Changing a minibinder against a bacterial head decoration protein

The target is a head decoration protein from bacteria: MAAFIHDTVLDQALSYIDSNCENLYICSTQPTTFAEASSTYKLGTKATPSIGAPTNGDSSGRKIVVAAITDGTVSANGTAGFVALTDDSASMLLAVQALNATQVLTSGNTFTLTEFDITIPDPA

The starting binder is: MLRRRRVRVETPEGVYEFEAEVEEELFIAFVIWALEAEIDGKRYYVSLLYDKNGNLIYQALEEAN

Modelled complex:
């Protein structure tokens, strides 16, 4: 292992995601840009998702946990496969996570998500 | 991935800038650099967190054993 990343740096990166996150979007396709998450692939939205402080990762590194969502709003029909966290004030994509299982969504309904992790592993 | 970068490190002794090979980890919203460096006669593990615009968010230093 040639390099070492301090846990404090991993925590600062995860805290950056937490501090800047304004919305969660549930998406049909994996977004790679803010516009993709917030418009092109968007099926639904949860404003101001609840995110915990950094903790030890399950295998390595550090993680944050996005709390379960019970009241997401569905705005388009489709099959969701991904969620994205965004800083909408800065038009910035912060993180993307694939769902464990896809969800078929119908506009006008709500969506739910179980809690999920965003992990930064230690370098290999 | 190893990359050759101009590195700026702030220590209690002063600010040092130099060219070095860093381990660069790229993420959607930020970049992390990690390196070992000898600065003012001491060896350090250095970790640096940058936003997408190249601004330093956080620096960690630990003296290497």
């Amino acid at each position: 292992m040639a390099a070492f990343i301090h846990d404090t740096v991993l925590d600062q990166a995860l805290s950056y995601i937490d501090s800047n996150c304004e919305n969660l979007y549930i998406c049909s396709t994996q977004p790679t840009t803010f516009a993709e998450a917030s418009s092109t692939y968007k099926l639904g939205t949860k404003a101001t998702p609840s995110i915990g402080a950094p903790t030890n990762g399950d295998s390595s590194g550090r993680k944050i946990v996005v709390a379960a969502i019970t009241d997401g709003t569905v705005s388009a029909n489709g099959t969701a496969g991904f969620v994205a966290l965004t800083d909408d004030s800065a038009s910035m994509l912060l993180a993307v996570q694939a769902l464990n299982a896809t969800q078929v969504l119908t506009s006008g309904n709500t969506f739910t998500l179980t809690e999920f992790d965003i992990t930064i592993p230690d370098p290999a | 991935m190893l990359r050759r970068r101009r590195v700026r490190v702030e220590t209690p002794e002063g600010v040092y800038e130099f060219e070095a090979e860093v381990e660069e980890e790229l993420f959607i919203a930020f970049v992390i650099w990690a390196l070992e460096a000898e600065i003012d006669g001491k060896r350090y593990y250095v970790s640096l967190l940058y936003d997408k615009n190249g601004n330093l968010i956080y620096q960690a230093l630990e003296e290497a054993n």

All structures and binding outcomes here are computed, and none has been measured.

Trial 1. Problem: Binder S47, on strand 4, touches target I5, H6 and V9 and hydrogen-bonds to the H6 side chain and the F4 and H6 backbone. Is S to L at position 47 predicted to strengthen or weaken binding? Solution: It is predicted to weaken it greatly, so the starting design remains the incumbent, the best so far. The variant cannot be placed reliably on the target. Leucine lacks serine's hydroxyl and is probably too bulky so near the target's backbone.

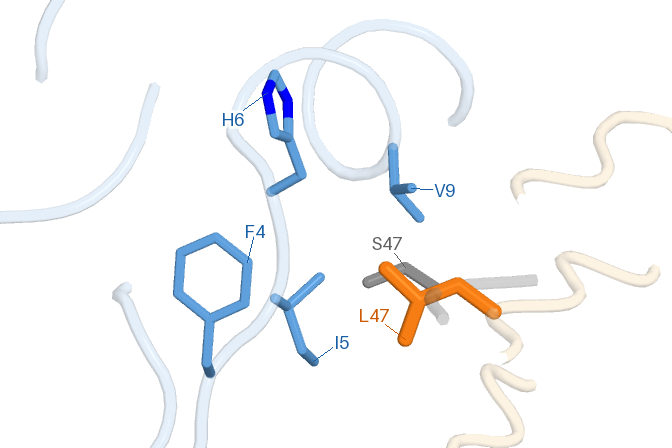
S to L at position 47, with the old side chain gray, the new one orange, and target F4, I5, H6 and V9 blue. Here and below, any dashes link polar atoms that lie close in one sampled model; the text goes by what most predictions agree on, which may be fewer bonds.

Trial 2. Problem: Binder V46, also on strand 4, only grazes target H6. Would V to P at position 46 make the binder better? Solution: Probably not; predicted binding is far worse, and no dependable complex emerges. Proline has no backbone NH and fits poorly within strands, so it may distort the segment carrying binder Y45 and S47.

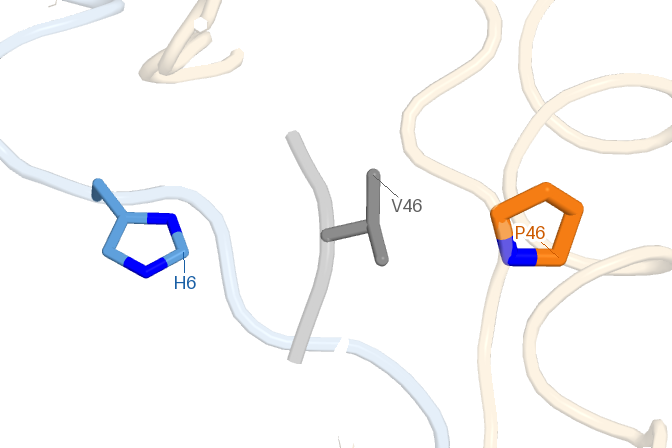
V to P at position 46, overlaid on the incumbent's pose beside target H6.

Trial 3. Problem: Binder I28 lies in a loop against target L93, L94, A95 and V96. Is predicted binding preserved, improved or reduced following I to P at position 28? Solution: Improved, and this variant becomes the incumbent. P28 keeps only L93 and L94, while binder A29 gains target M92. Proline may hold the loop in a favorable shape while still offering the leucines a nonpolar surface.

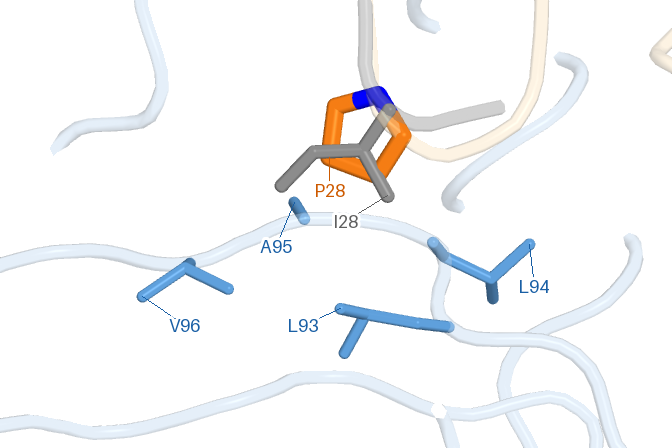
I to P at position 28, with target L93, L94, A95 and V96.

Trial 4. Problem: Binder I39, on strand 3, makes no lasting contact with the target. What does I to L at position 39 do to predicted affinity? Solution: Nothing meaningful; it holds steady, and the incumbent stays. Leucine does not engage the target either, and a similar side chain away from the interface probably matters little.

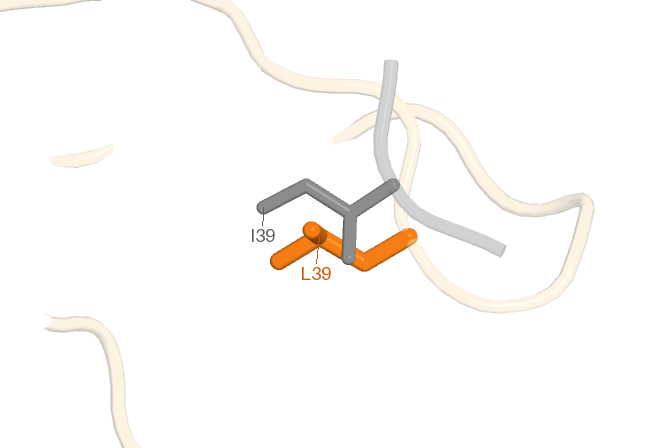
I to L at position 39, with no target residue near enough to show.

Trial 5. Problem: Binder P28 rests on target L93 and L94, while binder E63, on strand 5, has no regular target partner. Are P to D at position 28 and E to R at position 63 together predicted to strengthen or weaken binding? Solution: They are predicted to weaken it sharply. R63 stays uninvolved, and D28 shifts to target A95 and V96, hydrogen-bonding to the V96 backbone. Binder A29 loses target M92, binder F27 gains target P121, and binder F30 trades target I120 for Y16. A rearranged loop is a plausible cause, though this trial cannot separate the two changes.

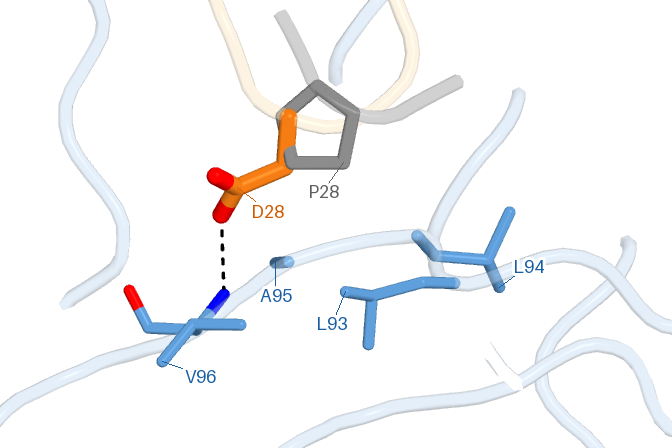
P to D at position 28, with target L93, L94, A95 and V96.

Trial 6. Problem: Binder L49, on strand 4, meets Q12 and A13 of the target's helix. Would L to V at position 49 make the binder better? Solution: Probably not; it looks much worse in the prediction, which finds no trustworthy binding arrangement. Valine is also nonpolar, but it is shorter and branches nearer the backbone, so it may fail to reach the helix.

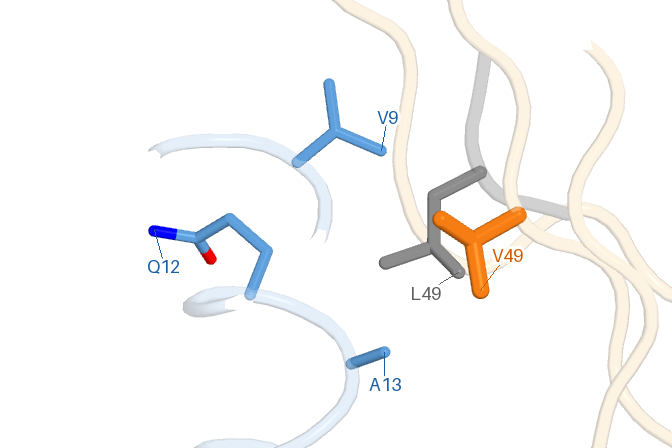
L to V at position 49, with target V9, Q12 and A13.

Trial 7. Problem: The incumbent's P28 contacts target L93 and L94. Is predicted binding preserved, improved or reduced following P to R at position 28? Solution: Reduced, by a wide margin. Like aspartate, arginine moves to target A95 and V96 and hydrogen-bonds to the V96 backbone, and binder F30 again leaves target I120 for Y16. Since opposite charges behave alike, the likely cost is the loss of a rigid, nonpolar residue beside the leucines.

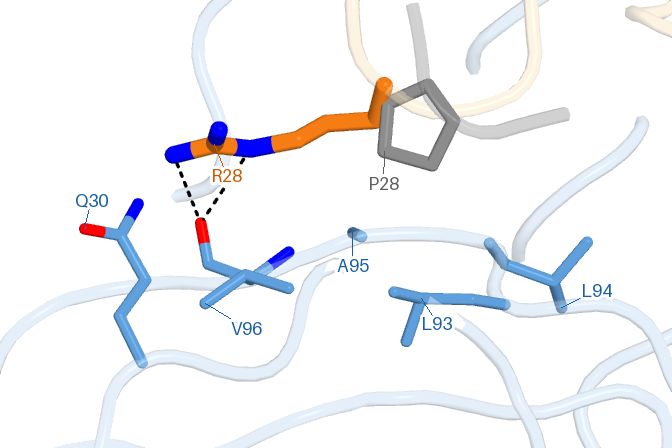
P to R at position 28, with target Q30 and L93 through V96.

Trial 8. Problem: Binder F27, on strand 2, touches target I120, and binder F30, on strand 3, touches target A13, I17 and I120. What do F to A at position 27 and F to L at position 30 do to predicted affinity? Solution: They lower it severely, leaving the binder's placement uncertain. Removing both rings probably strips hydrophobic cover from around I120, but the share due to each is unknown.

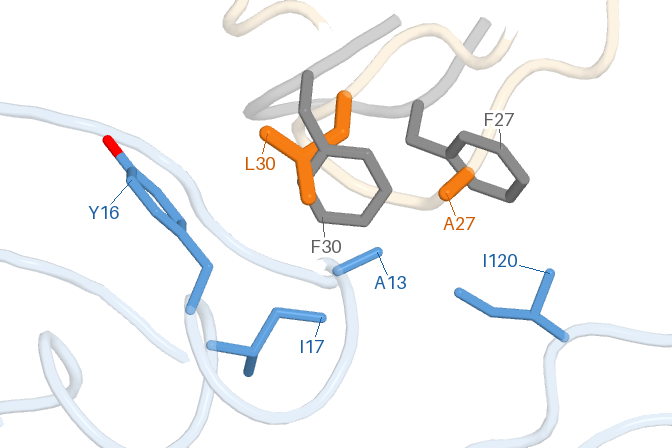
F to A at position 27 and F to L at position 30, with target A13, Y16, I17 and I120.

Trial 9. Problem: Binder loop residue A29 sits against target M92 and L94. Is A to L at position 29 predicted to strengthen or weaken binding? Solution: It is predicted to weaken it greatly. L29 keeps both partners, but binder P28 loses target L93 and L94, and binder F30 swaps target I120 for Y16. New contacts from binder E25 to target P123 and binder L49 to target V9 do not compensate. The larger side chain seems to wedge the loop out of position.

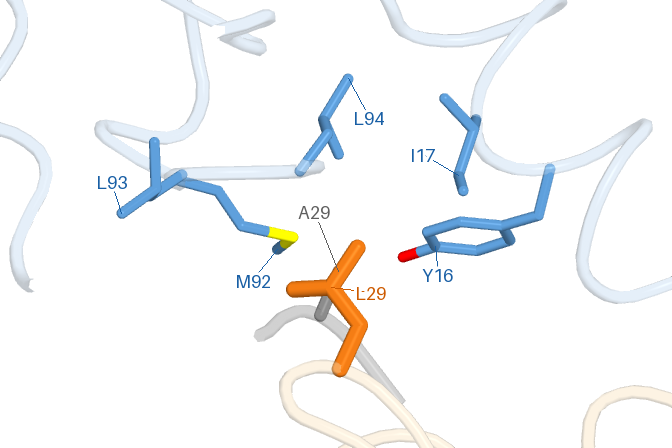
A to L at position 29, with target Y16, I17, M92, L93 and L94.

Trial 10. Problem: Binder A60, on strand 5, lies against target H6. Would A to N at position 60 make the binder better? Solution: Probably not; computed binding is far poorer. N60 still touches H6, but binder S47 loses its hydrogen bond to the H6 backbone. The larger, polar side chain may nudge this stretch of target out of alignment.

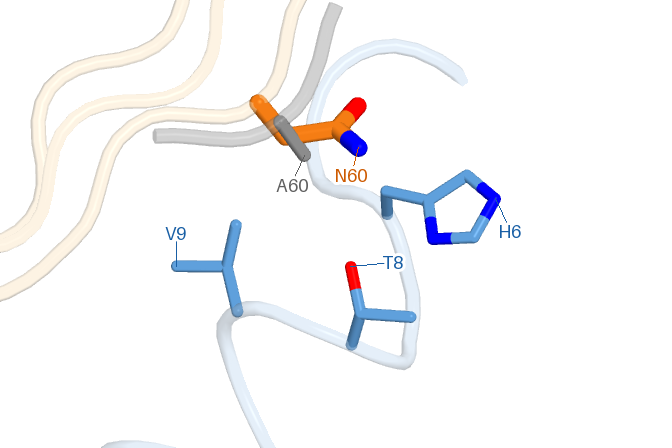
A to N at position 60, with target H6, T8 and V9.

Trial 11. Problem: Binder S47 hydrogen-bonds to target F4 and H6 and touches I5 and V9, while binder I57, on strand 5, meets target Y16. Is predicted binding preserved, improved or reduced following S to H at position 47 and I to L at position 57? Solution: Greatly reduced. L57 keeps Y16, and H47 keeps the F4 backbone bond but loses H6 entirely. Binder P28, F30 and Y45 lose target L94, I120 and F4 respectively, with F30 gaining Y16. Crowding at position 47 would agree with trial 1, although neither change is tested alone.

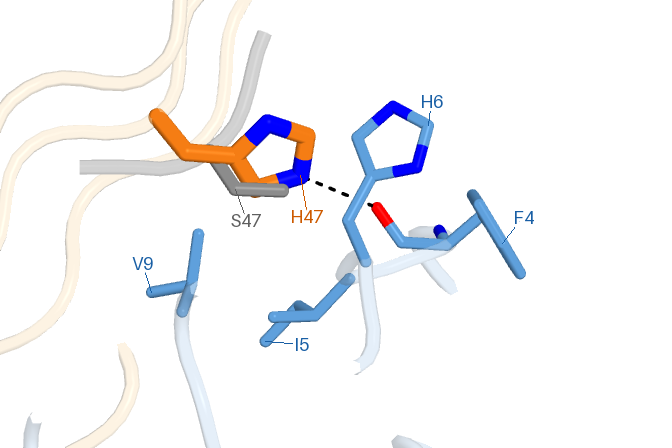
S to H at position 47, with target F4, I5, H6 and V9.

Trial 12. Problem: Binder Y58, on strand 5, covers T8, V9 and Q12 of the target's helix. What does Y to K at position 58 do to predicted affinity? Solution: It raises it, giving a new incumbent. K58 retains V9 and Q12. Binder K52 gains target M92 and binder I57 gains target Q12, while binder I32 loses target V9. A slimmer, flexible side chain may let its neighbors settle closer, though the contacts do not establish the cause.

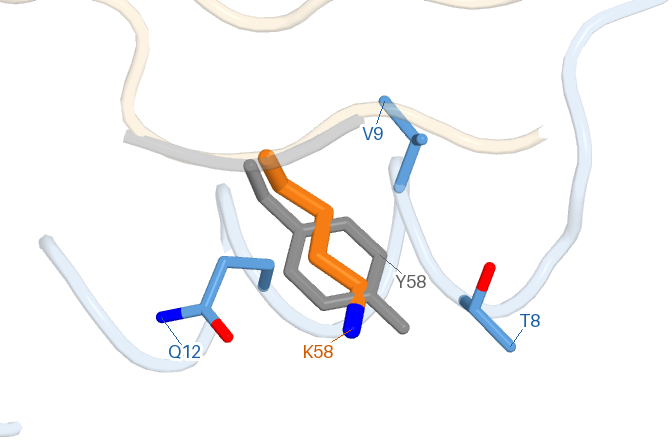
Y to K at position 58, with target T8, V9 and Q12.

Trial 13. Problem: On binder strand 2, E25 only brushes target I5 and P123, and F27 leans on target I120. Are E to F at position 25 and F to Y at position 27 together predicted to strengthen or weaken binding? Solution: They are predicted to strengthen it, and both join the incumbent. F25 nestles against target A3, I5 and P123, and Y27 keeps I120. Binder E62 gains target F4, while binder S47 loses its packing and side-chain bond with target H6. Replacing a charge with a ring on a nonpolar patch is the likely benefit, but the tyrosine may also contribute.

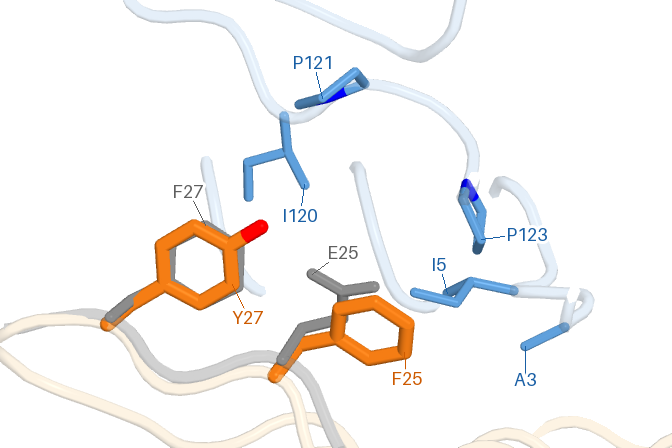
E to F at position 25 and F to Y at position 27, with target A3, I5, I120, P121 and P123.

Trial 14. Problem: Binder L49 contacts target Q12 and A13, and binder E62, on strand 5, contacts target F4 and H6. Would L to R at position 49 and E to I at position 62 make the binder better? Solution: Probably not; predicted binding is far weaker, with no convincing docked structure. A long, charged arginine may fit badly against the helix, and isoleucine may suit H6 less than glutamate does. Either or both could be responsible.

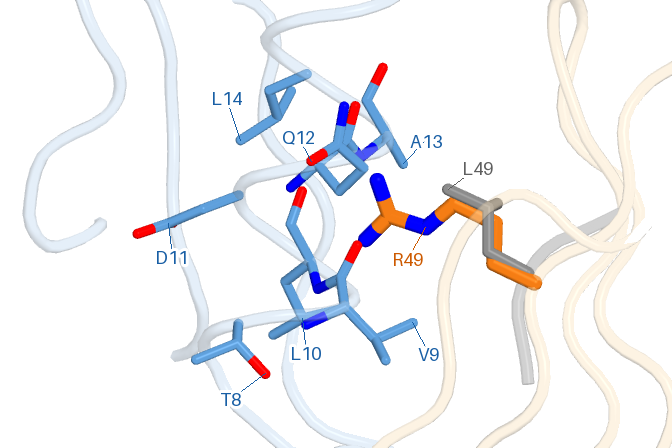
L to R at position 49, overlaid on the incumbent's pose beside target T8 through L14.

Trial 15. Problem: Binder A29 touches target M92 and L94, and binder I32, on strand 3, lies by target I5 and V9. Is predicted binding preserved, improved or reduced following A to W at position 29 and I to D at position 32? Solution: Heavily reduced, and the modelled complex is too uncertain to yield contacts. Tryptophan probably overfills a spot where even leucine fares badly, and aspartate would bury a charge against nonpolar residues. Their effects cannot be separated.

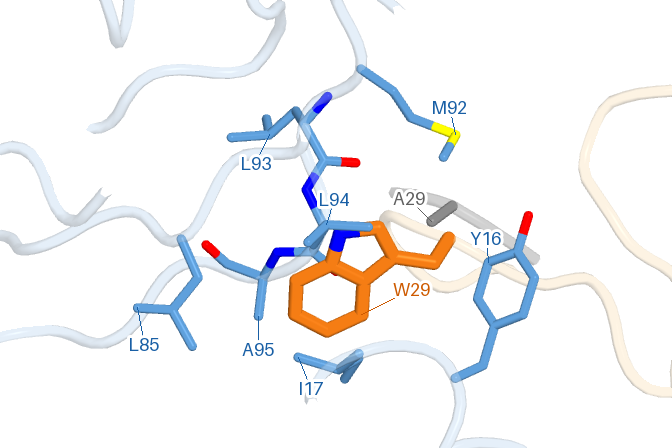
A to W at position 29, overlaid on the incumbent's pose near target Y16, I17, L85 and M92 through A95.

Trial 16. Problem: Binder F25 spans target A3, I5 and P123, while binder L48, on strand 4, scarcely reaches target V9. What do F to M at position 25 and L to F at position 48 do to predicted affinity? Solution: They lower it, and the incumbent stands. M25 holds only I5, F48 remains marginal, and binder I32 gains target I120. Losing the ring's broad coverage at position 25 is a reasonable explanation, though an effect of F48 cannot be excluded.

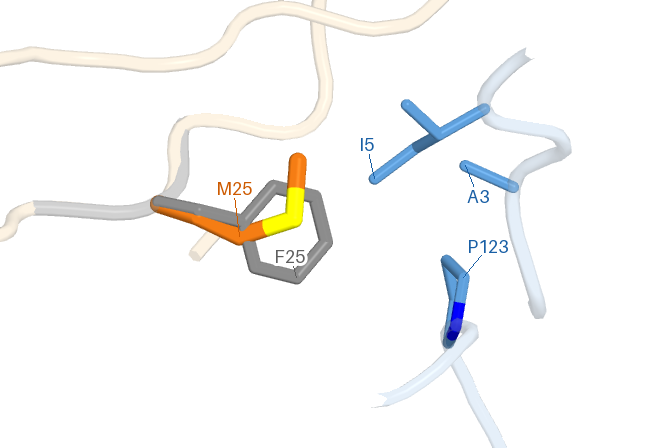
F to M at position 25, with target A3, I5 and P123.

The best design comes from trial 13 and is predicted to bind far better than the start. It carries E to F at position 25, F to Y at position 27, I to P at position 28 and Y to K at position 58.

Its sequence is: MLRRRRVRVETPEGVYEFEAEVEEFLYPAFVIWALEAEIDGKRYYVSLLYDKNGNLIKQALEEAN

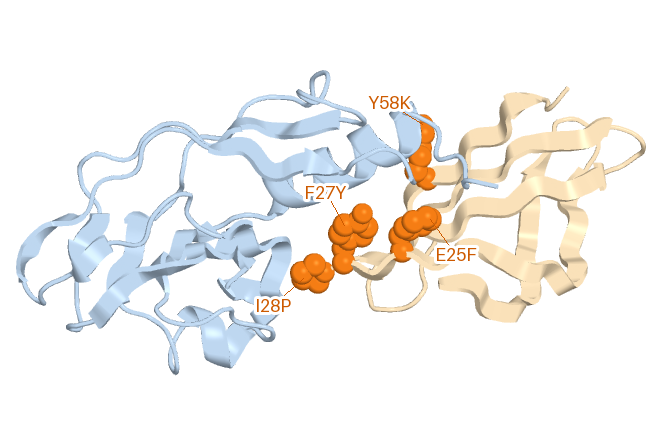
The final complex, with the target pale blue, the binder pale orange and the changed side chains as orange spheres.

The predictions favor a binder that covers the target's nonpolar patches. Aromatic rings at binder positions 25, 27 and 30 span target A3, I5, P123, I120, A13 and I17. Binder I32 meets target I5 and V9, and binder L49 reaches the helix at Q12 and A13, where valine does not suffice. Along that helix, binder position 58 does better with lysine than tyrosine. The evidence for positions 25, 27, 30 and 32 comes only from paired changes.

Where the chains come close, the predictions favor compact binder residues: proline at 28 and alanine at 29 against target M92 through L94, and serine at 47 and alanine at 60 beside target H6, preserving the hydrogen bond to its backbone. They disfavor charge at 28, added bulk at 29, 47 or 60, proline at 46 and, less certainly, charge at 32 or 49. Changes that shift binder F30 from target I120 toward Y16 also look best avoided, since that shift consistently accompanies much weaker predicted binding.